# A nanobody at the pocket of a peptidylprolyl isomerase

The surface this nanobody covers on its target, a peptidylprolyl isomerase, is a pocket lined with aromatic and aliphatic side chains. A proline-rich loop forms part of the rim, and charged residues form another. All structures here are computed, and each shift in binding reflects a model's assessment of the variant's interface, with nothing measured.

Target: MIRGHFPVHQRPPVSLPWPHPCVVKTYYSTMGVTIEKITSGDGVNFPKKGDKVTIHYVGTLKADGKKFDSSRDRNEPFETKIGVGKVIRGWDEGVPQLSLGEKARLIITSDYGYGGGGYPPVIPAHADLIFEVELLKIN

Starting nanobody: QLQLVESGGGLVQAGGSMRLSCAASGSIPYTVMGWHRQAPGKQRELVAAISGEDTYYDDSVKGRFTISRDNTKNTVYLQMNSLKVEDTAVYYCARENPVQRTTFDYWGQGTQVTVSS

The predicted pose of the binder on its target:
């Protein structure tokens, strides 16, 4: 929290530009997805509805941390149009909030994921999901 | 980019066995792989899926079909035992992506399985 006490420059580098956020914050955007920043992006280039994004991700179940999918394990970045219903809702709403190069954790409630049906055999019914995503490219 | 090629289909008498293979042109570990089938006049349906050691089977094939994967050969298998005439269909191998809502991102060309009585 830097509000009201923005340090003068003689202090440790808590006032750096975005490359190293020193604070782990949870930003609540909607009920279905919460974003935890890991590594700042460029802070200026954000995906728009319908853009093609290229993303590395690791997906885990929130309840026990079990990995269910990973583009990194395949060494194959995932490409999709974003904001248009081609991916789960947690991605469609969460990924446009990331800037180019950003690494973040998307914490997704089951209704923004796979709901009561799950995705056999890897995602049970009513599972909340965590995706660690890295936005590699926009268009 | 990823290519999936099914093989092993053909004609078999009811009660018989058959093994389908799906060769992938790239690495498939840590992916959800599935076998689907489409009988004449019907929609394509998921028959079995595998991710790591976890498997899924449609109720119509439980106990008769076994899905497996050999990651050193980038190949997924479907062992089909106690075949029935209603198992007659084109069988497709697919890579499934849990993130995508709309469909699987890669499909093979299909292999015909015909079970005669």
């Amino acid at each position: 929290m830097i509000r009201g006490h923005f340090p003068v420059h003689q202090r440790p580098p808590v006032s750096l530009p975005w490359p190293h956020p020193c604070v782990v914050k949870t930003y609540y955007s909607t009920m279905g997805v919460t974003i935890e920043k890991i590594t700042s992006g460029d802070g200026v280039n954000f995906p728009k509805k319908g853009d093609k994004v290229t993303i590395h991700y690791v997906g885990t179940l929130k309840a026990d941390g079990k990995k269910f999918d990973s583009s990194r394990d395949r060494n194959e970045p995932f490409e999709t149009k974003i904001g248009v219903g081609k991916v789960i809702r947690g991605w469609d709403e969460g990924v446009p909030q990331l800037s180019l190069g950003e690494k973040a954790r998307l914490i997704i409630t089951s209704d923004y994921g796979y709901g009561g049906g799950g995705y056999p055999p890897v995602i049970p019914a009513h599972a909340d999901l965590i995706f660690e995503v890295e936005l590699l490219k926009i268009n | 980019q990823l290519q999936l090629v099914e093989s092993g289909g053909g004609l078999v008498q009811a009660g018989g066995s058959m093994r389908l293979s799906c060769a992938a042109s790239g690495s498939i570990p840590y992916t959800v792989m599935g076998w689907h089938r489409q009988a004449p006049g019907k929609q394509r349906e998921l028959v079995a899926a595998i991710s790591g050691e976890d498997t899924y089977y449609d109720d119509s094939v439980k106990g008769r079909f076994t899905i497996s994967r050999d990651n050193t050969k980038n190949t997924v298998y479907l062992q089909m035992n106690s075949l029935k005439v209603e198992d007659t269909a084109v069988y497709y191998c697919a890579r499934e992506n849990p993130v995508q809502r709309t469909t699987f991102d890669y499909w093979g060309q299909g292999t015909q399985v015909t079970v005669s009585s």

Residues are numbered sequentially along each chain, without an antibody numbering scheme. The binder's CDR3 reaches into the pocket, while CDR1 and CDR2 meet the rim. Each step changes the incumbent, the best design so far, and is compared with it.

## Asn97 to Asp

Is Asn97 to Asp worth making? Not for binding; little difference is expected. In CDR3, Asn97 only grazes the target's Tyr57, Asp69, Phe78 and Tyr119. Asp makes a backbone hydrogen bond to Tyr119 but brings a negative charge near Asp69, and these effects may cancel. The starting design remains the incumbent.

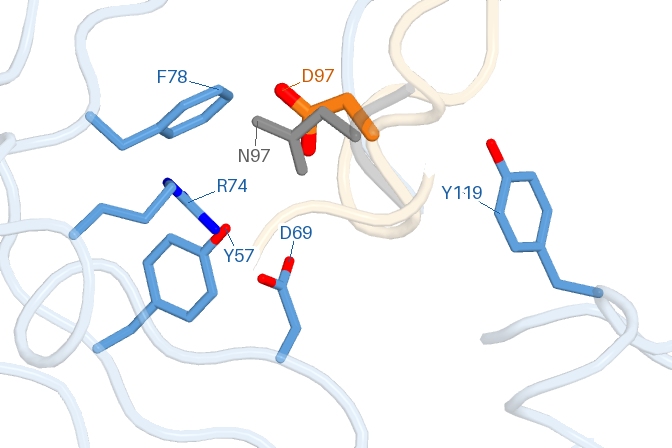
Asn97 to Asp, with the old side chain gray, the new one orange, and target residues including Asp69 and Tyr119 blue. The close-ups each come from a single predicted structure, whose polar contacts are dashed; the text follows the consensus of the predictions, so the two can differ.

## Val99 to Glu

Would swapping the incumbent for the Val99 to Glu variant improve the binder? No, a large setback is predicted. Val99 of CDR3 nestles among the target's Tyr57, Phe78, Val87, Trp91 and Phe131, with backbone hydrogen bonds to Ile88 and Tyr114. With Glu, the model finds no reliable placement for the binder, plausibly because burying a charge in this greasy pocket is costly.

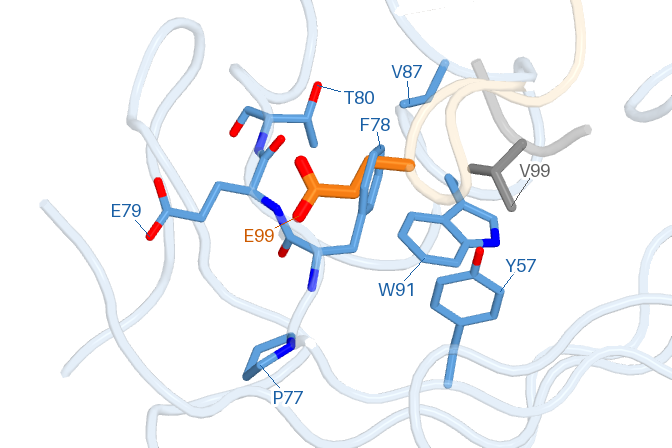
Val99 to Glu, laid onto the incumbent's pose, with target Tyr57, Phe78, Val87 and Trp91.

## Val99 to Ser

Does the Val99 to Ser variant lose affinity? Yes, predicted affinity falls sharply. Valine's seat in the pocket gives way to an uncertain binding pose. Serine is uncharged, but it is small and polar, so it probably cannot replace valine's packing against the aromatic walls.

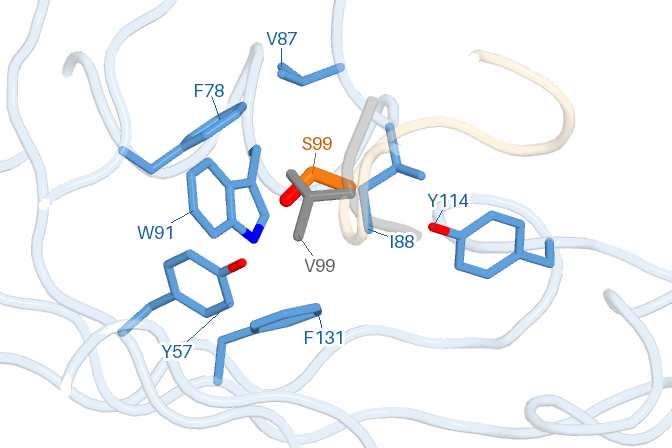
Val99 to Ser, with target Tyr57, Phe78, Trp91 and Phe131.

## Val32 to Ile

Does Val32 to Ile favour binding or disfavour it? The prediction strongly favours it. This CDR1 residue rests against the target's Val122 both before and after. Isoleucine's extra carbon may fit that nonpolar rim more snugly, although the contacts alone do not explain so large a gain. The Ile32 variant becomes the incumbent.

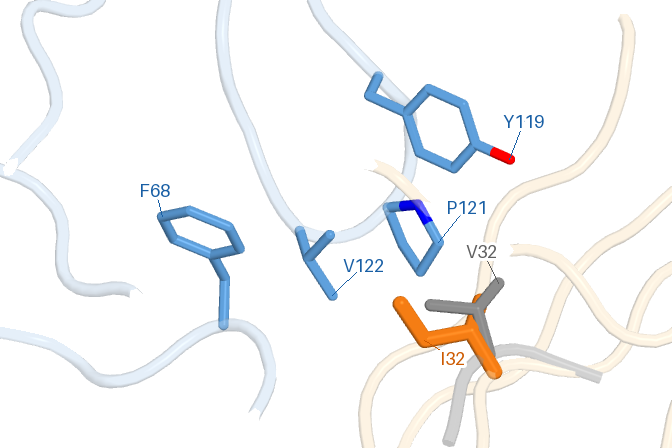
Val32 to Ile, with target Phe68, Tyr119, Pro121 and Val122.

## Val99 to Glu, again

With Ile32 in place, is complex formation favoured or disfavoured by Val99 to Glu? It is heavily disfavoured in the model. Valine still occupies the pocket and pairs its backbone with the target's Ile88, whereas Glu again leaves the pose unresolved. The gain at the rim apparently cannot offset a charge at the centre.

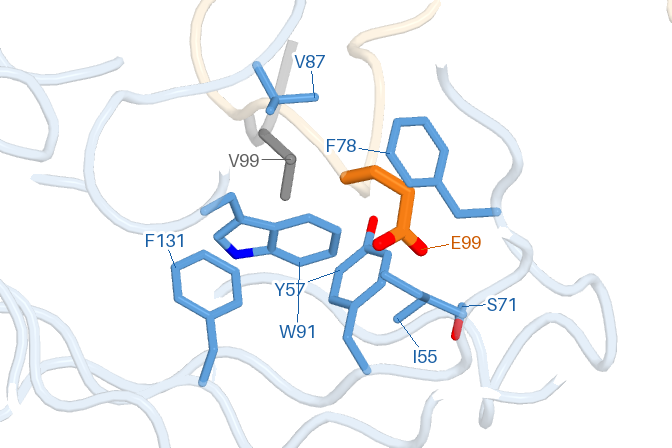
Val99 to Glu, overlaid on the incumbent's pose, with target Tyr57, Phe78, Trp91 and Phe131.

## Arg95 to Glu

Does Arg95 to Glu strengthen the binder's hold? No, predicted binding weakens. Arg95 in CDR3 forms a salt bridge with the target's Glu76 while lying near the positive Arg74. Glu might seem a good partner for Arg74, but it makes no consistent target contact, so the bridge is lost with nothing in return.

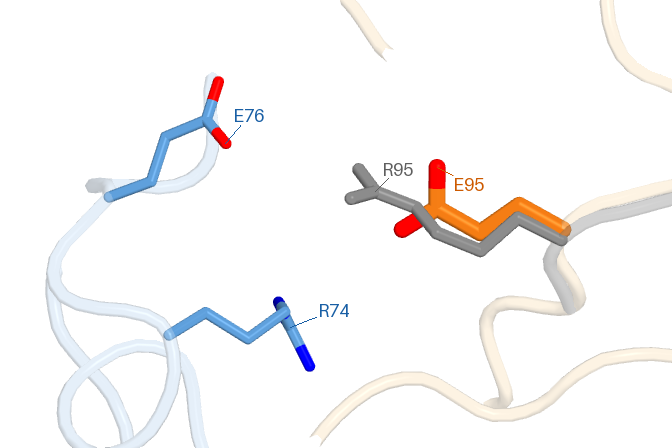
Arg95 to Glu, with target Arg74 and Glu76.

## Tyr56 to Arg

Is Tyr56 to Arg worth making? Probably not; binding is predicted to fall. Tyr56 in CDR2 lies against the target's Pro120 and Pro121, and Arg keeps the same neighbours. Aromatic rings stack well on proline, so a flexible, charged side chain may simply cover this loop less well.

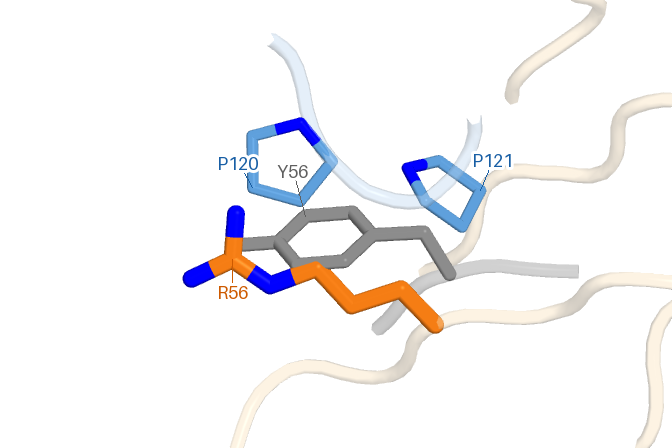
Tyr56 to Arg, with target Pro120 and Pro121.

## Arg95 to Ile

Would the Arg95 to Ile variant improve on the incumbent? No, it is a predicted setback. Ile removes the like-charge pairing with the target's Arg74, but also the bridge to Glu76, and finds no lasting partner.

Elsewhere, binder Ile32 and Ser51 gain packing against target Tyr119 and Pro121 respectively, while binder Tyr30 and Pro98 lose theirs against target Asp73 and Phe68. The salt bridge seems worth more than relief from the repulsion.

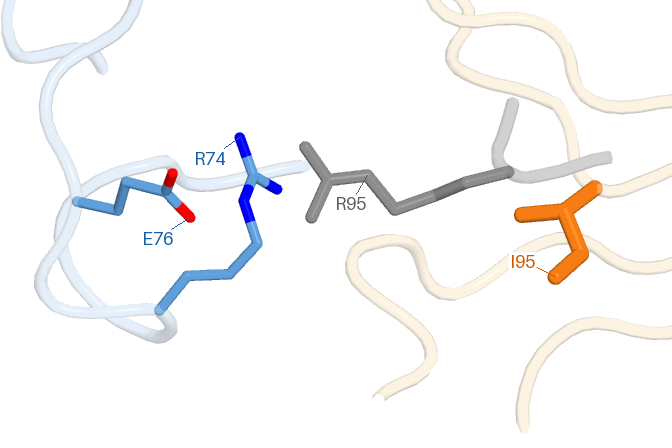
Arg95 to Ile, with target Arg74 and Glu76.

## Pro98 to Ile and Val99 to Leu

Does combining Pro98 to Ile with Val99 to Leu cost affinity? Yes, the predicted loss is large. Pro98 of CDR3 sits against the target's Phe68, Asp69 and Tyr119, and Ile trades Asp69 for packing with Tyr114 and Ile123. Leu99 stays in the pocket, touching the target's Ile88 in place of Val87, but loses the backbone hydrogen bond to Ile88. Extra bulk may shift the loop, though neither change can be blamed alone.

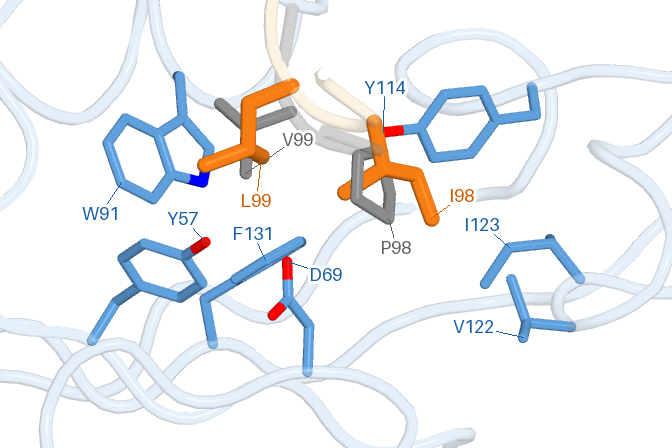
Pro98 to Ile and Val99 to Leu, with target Tyr57, Trp91, Tyr114 and Ile123.

## Thr55 to Phe

Does Thr55 to Phe favour binding or disfavour it? Neither, the prediction suggests. Both side chains at this CDR2 position only brush the target's Pro121, so the ring appears to have little to grip. Binder Ala49 gains contact with Pro121 without evident benefit, and the incumbent stays.

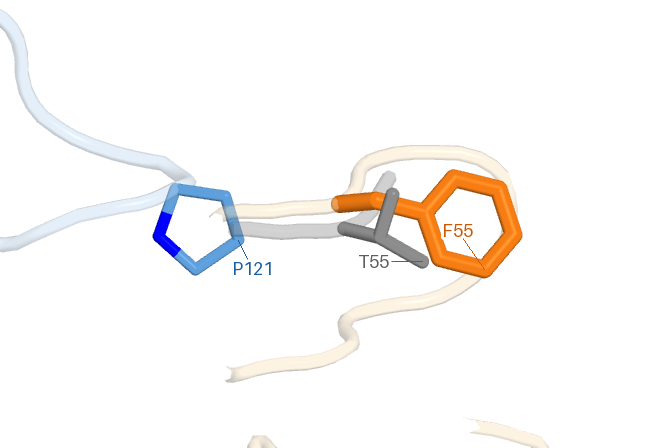
Thr55 to Phe, with target Pro121.

## Ser51 to Asn and Val99 to Glu

Is complex formation favoured or disfavoured by Ser51 to Asn with Val99 to Glu? It is predicted to be strongly disfavoured. Ser51 in CDR2 skims the target's Pro121 and Val122, while Val99 sits in the pocket. The double variant cannot be placed with confidence. Glu99 has that effect by itself, so it is the likely cause, and Asn51 offers no rescue.

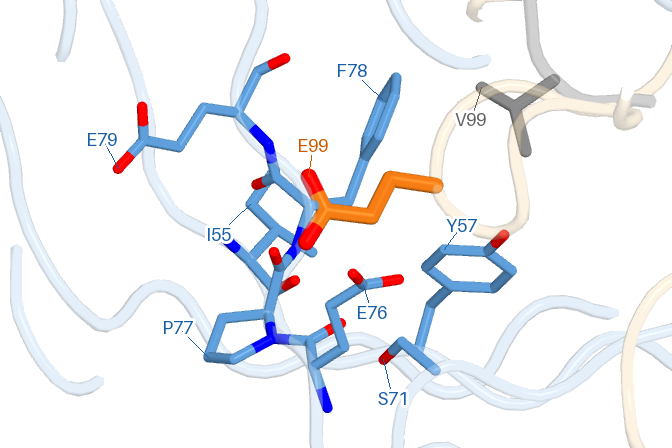
Val99 to Glu in the double variant, laid onto the incumbent's pose, with target Tyr57, Glu76 and Phe78.

## Pro98 to Trp and Val99 to Leu

Do Pro98 to Trp and Val99 to Leu tighten the binder's grip? No, modelled binding gets weaker. Trp98 keeps proline's contacts with the target's Phe68 and Tyr119 but leaves Asp69. Leu99 again gives up target Val87, though here it makes backbone hydrogen bonds to Ile88 and Tyr114.

In CDR2, Asp54 loses its salt bridge to target Lys66 and its packing against Pro121. The bulkier pair may disturb how the binder sits on the rim.

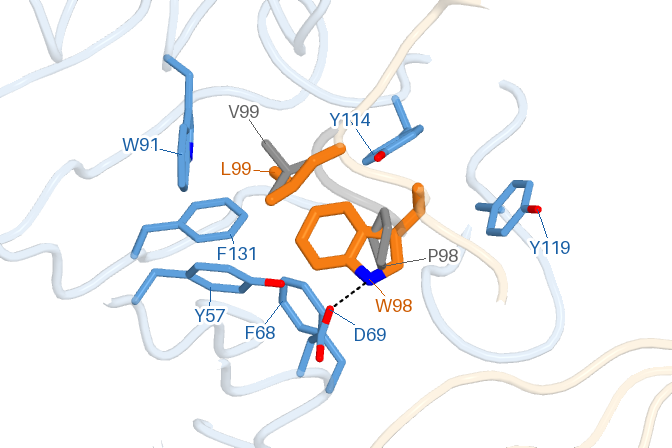
Pro98 to Trp and Val99 to Leu, with target Tyr57, Phe68, Trp91 and Tyr119.

## Val99 to Thr

Is Val99 to Thr worthwhile? Probably not; binding is expected to drop. Threonine has nearly valine's shape, with a hydroxyl replacing a methyl. It keeps the backbone bond to the target's Ile88 and adds another to Tyr114, but loses packing with Phe78 and Val87. The penalty is milder than with Ser or Glu, suggesting that both shape and nonpolar character matter.

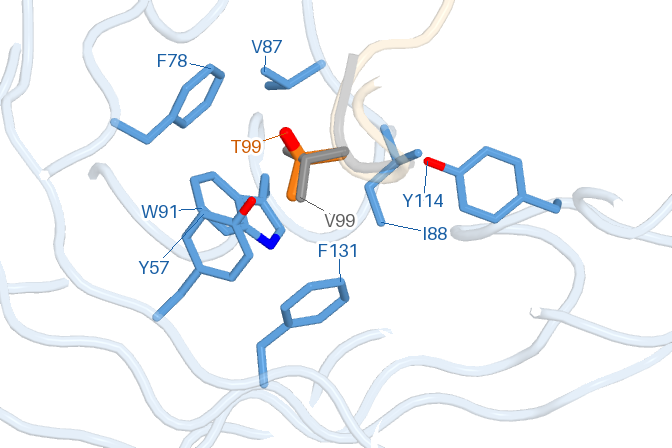
Val99 to Thr, with target Phe78, Val87, Ile88 and Tyr114.

## Arg95 to Tyr

Would replacing the incumbent with the Arg95 to Tyr variant help? No, the model predicts a major setback and settles on no dependable pose. Like Glu and Ile, Tyr cannot form arginine's salt bridge to the target's Glu76. Its rigid ring may also be hard to accommodate, but there are no reliable contacts to confirm this.

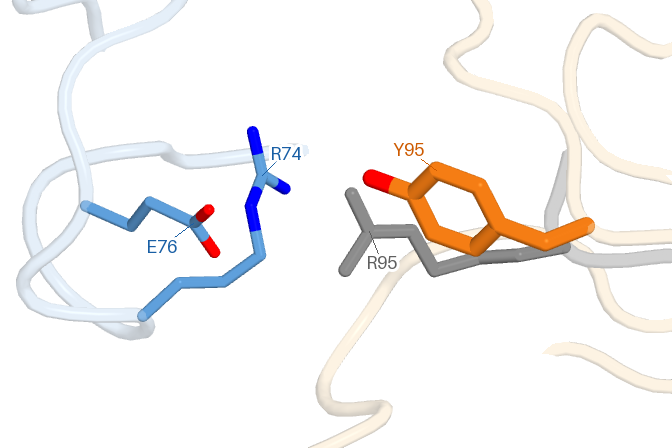
Arg95 to Tyr, with target Arg74 and Glu76.

## Thr55 to Ile and Phe104 to Pro

Does the variant with Thr55 to Ile and Phe104 to Pro lose affinity? No, it gains predicted affinity. Position 55 still only grazes the target's Pro121, and position 104 in CDR3 has no stable target contact either way. The contacts do not explain the gain. Proline might restrain CDR3 helpfully, but neither change is tested alone. Both pass into the new incumbent.

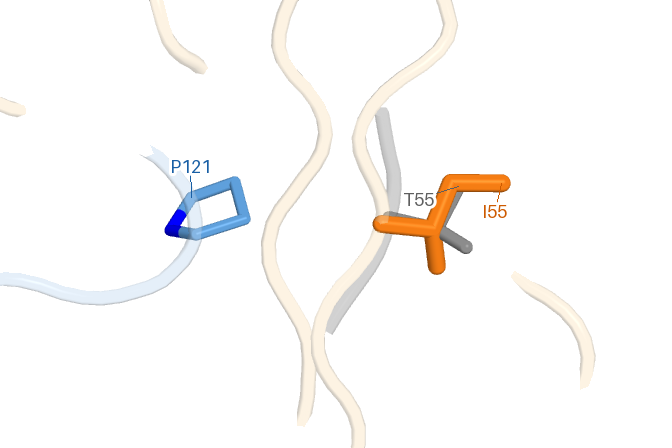
Thr55 to Ile, with target Pro121.

## Pro29 to Ser

Does Pro29 to Ser favour binding or disfavour it? It favours it, according to the model. Either residue at this CDR1 position scarcely reaches the target's Arg74, and binder Thr31 loses its packing against Arg74 after the change. Serine may let the loop relax, though the contacts offer no clear reason. Ser29 joins the incumbent.

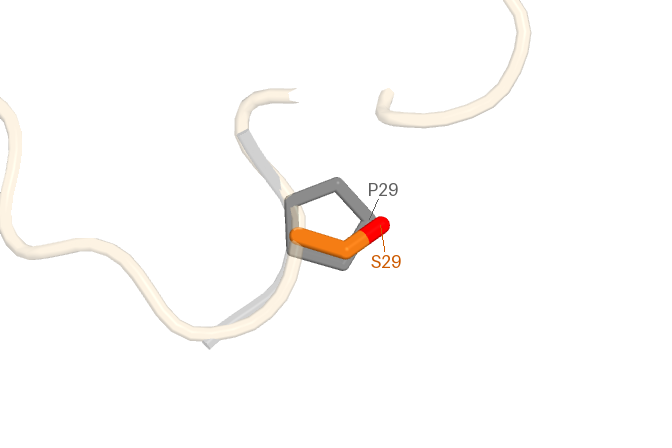
Pro29 to Ser, with no target residue close enough to be drawn.

## Asn97 to Tyr and Pro98 to Leu

Is complex formation favoured or disfavoured by Asn97 to Tyr with Pro98 to Leu? The prediction disfavours it by a wide margin. Tyr97 leans on the target's Arg74 and Phe78, giving up the backbone hydrogen bond that Asn97 now makes to Tyr119. Leu98 exchanges target Asp69 for Val122 and Ile123.

Binder Val99 loses contact with target Tyr57 and Val87, and the backbone bond to target Tyr114 moves from binder Gln100 to Val99. The new packing seems to come at the expense of the fit in the pocket.

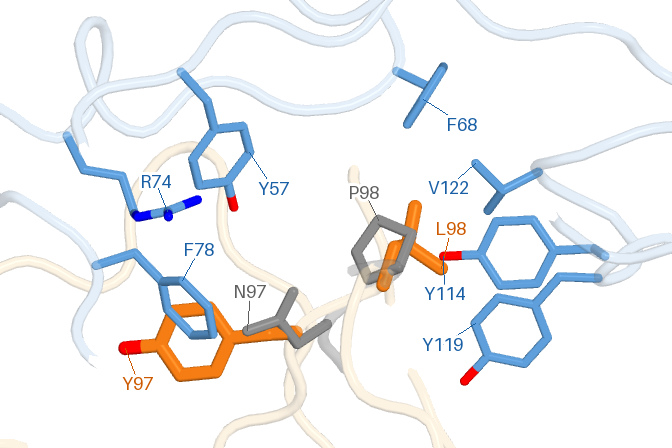
Asn97 to Tyr and Pro98 to Leu, with target Arg74, Phe78, Tyr119 and Val122.

## Glu96 to Tyr

Does Glu96 to Tyr strengthen the hold on the target? No, predicted binding becomes much weaker. Glu96 in CDR3 both rests against the target's Tyr119 and hydrogen-bonds to it. Tyrosine keeps only the packing, which suggests that the carboxylate's strength as a hydrogen-bond acceptor matters here.

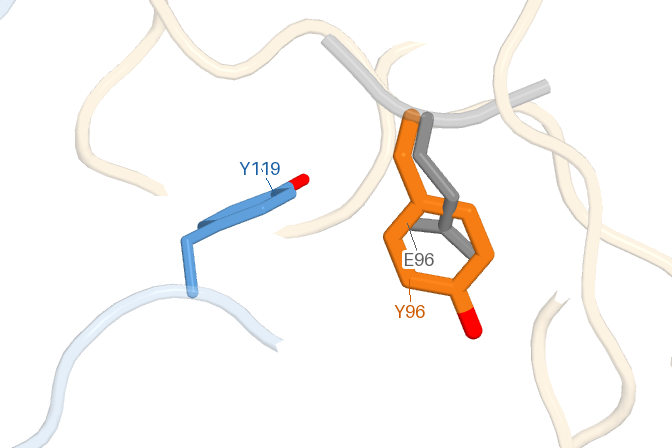
Glu96 to Tyr, with target Tyr119.

## The resulting design and the target's preferences

The best design carries Pro29 to Ser, Val32 to Ile, Thr55 to Ile and Phe104 to Pro. It ranks far above the start in predicted binding, and its interface is modelled with confidence.

Final nanobody: QLQLVESGGGLVQAGGSMRLSCAASGSISYTIMGWHRQAPGKQRELVAAISGEDIYYDDSVKGRFTISRDNTKNTVYLQMNSLKVEDTAVYYCARENPVQRTTPDYWGQGTQVTVSS

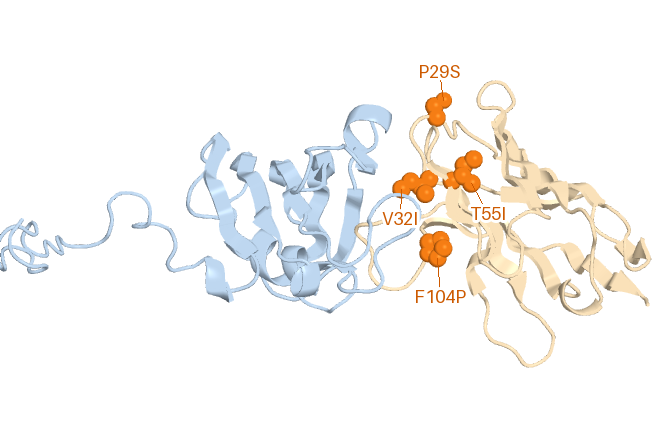
The final complex, with the target pale blue, the binder pale orange and side chains that differ from the start as orange spheres.

The predictions favour a compact, nonpolar valine at binder position 99, seated in the aromatic pocket with its backbone bonded to target Ile88. Around it, they favour a positive Arg95 facing target Glu76, and a hydrogen-bonding Glu96 and compact Pro98 against target Tyr119. Along the proline-rich rim, they prefer the binder's aromatic Tyr56 and aliphatic Ile32. Ser29 and the Ile55 and Pro104 pair also help, for reasons that remain unclear.

The changes to avoid, by these predictions, are polar or charged residues at 99, bulkier pairs across 97 to 99, arginine at 56, and replacements that sacrifice the salt bridge at 95 or the hydrogen bond at 96.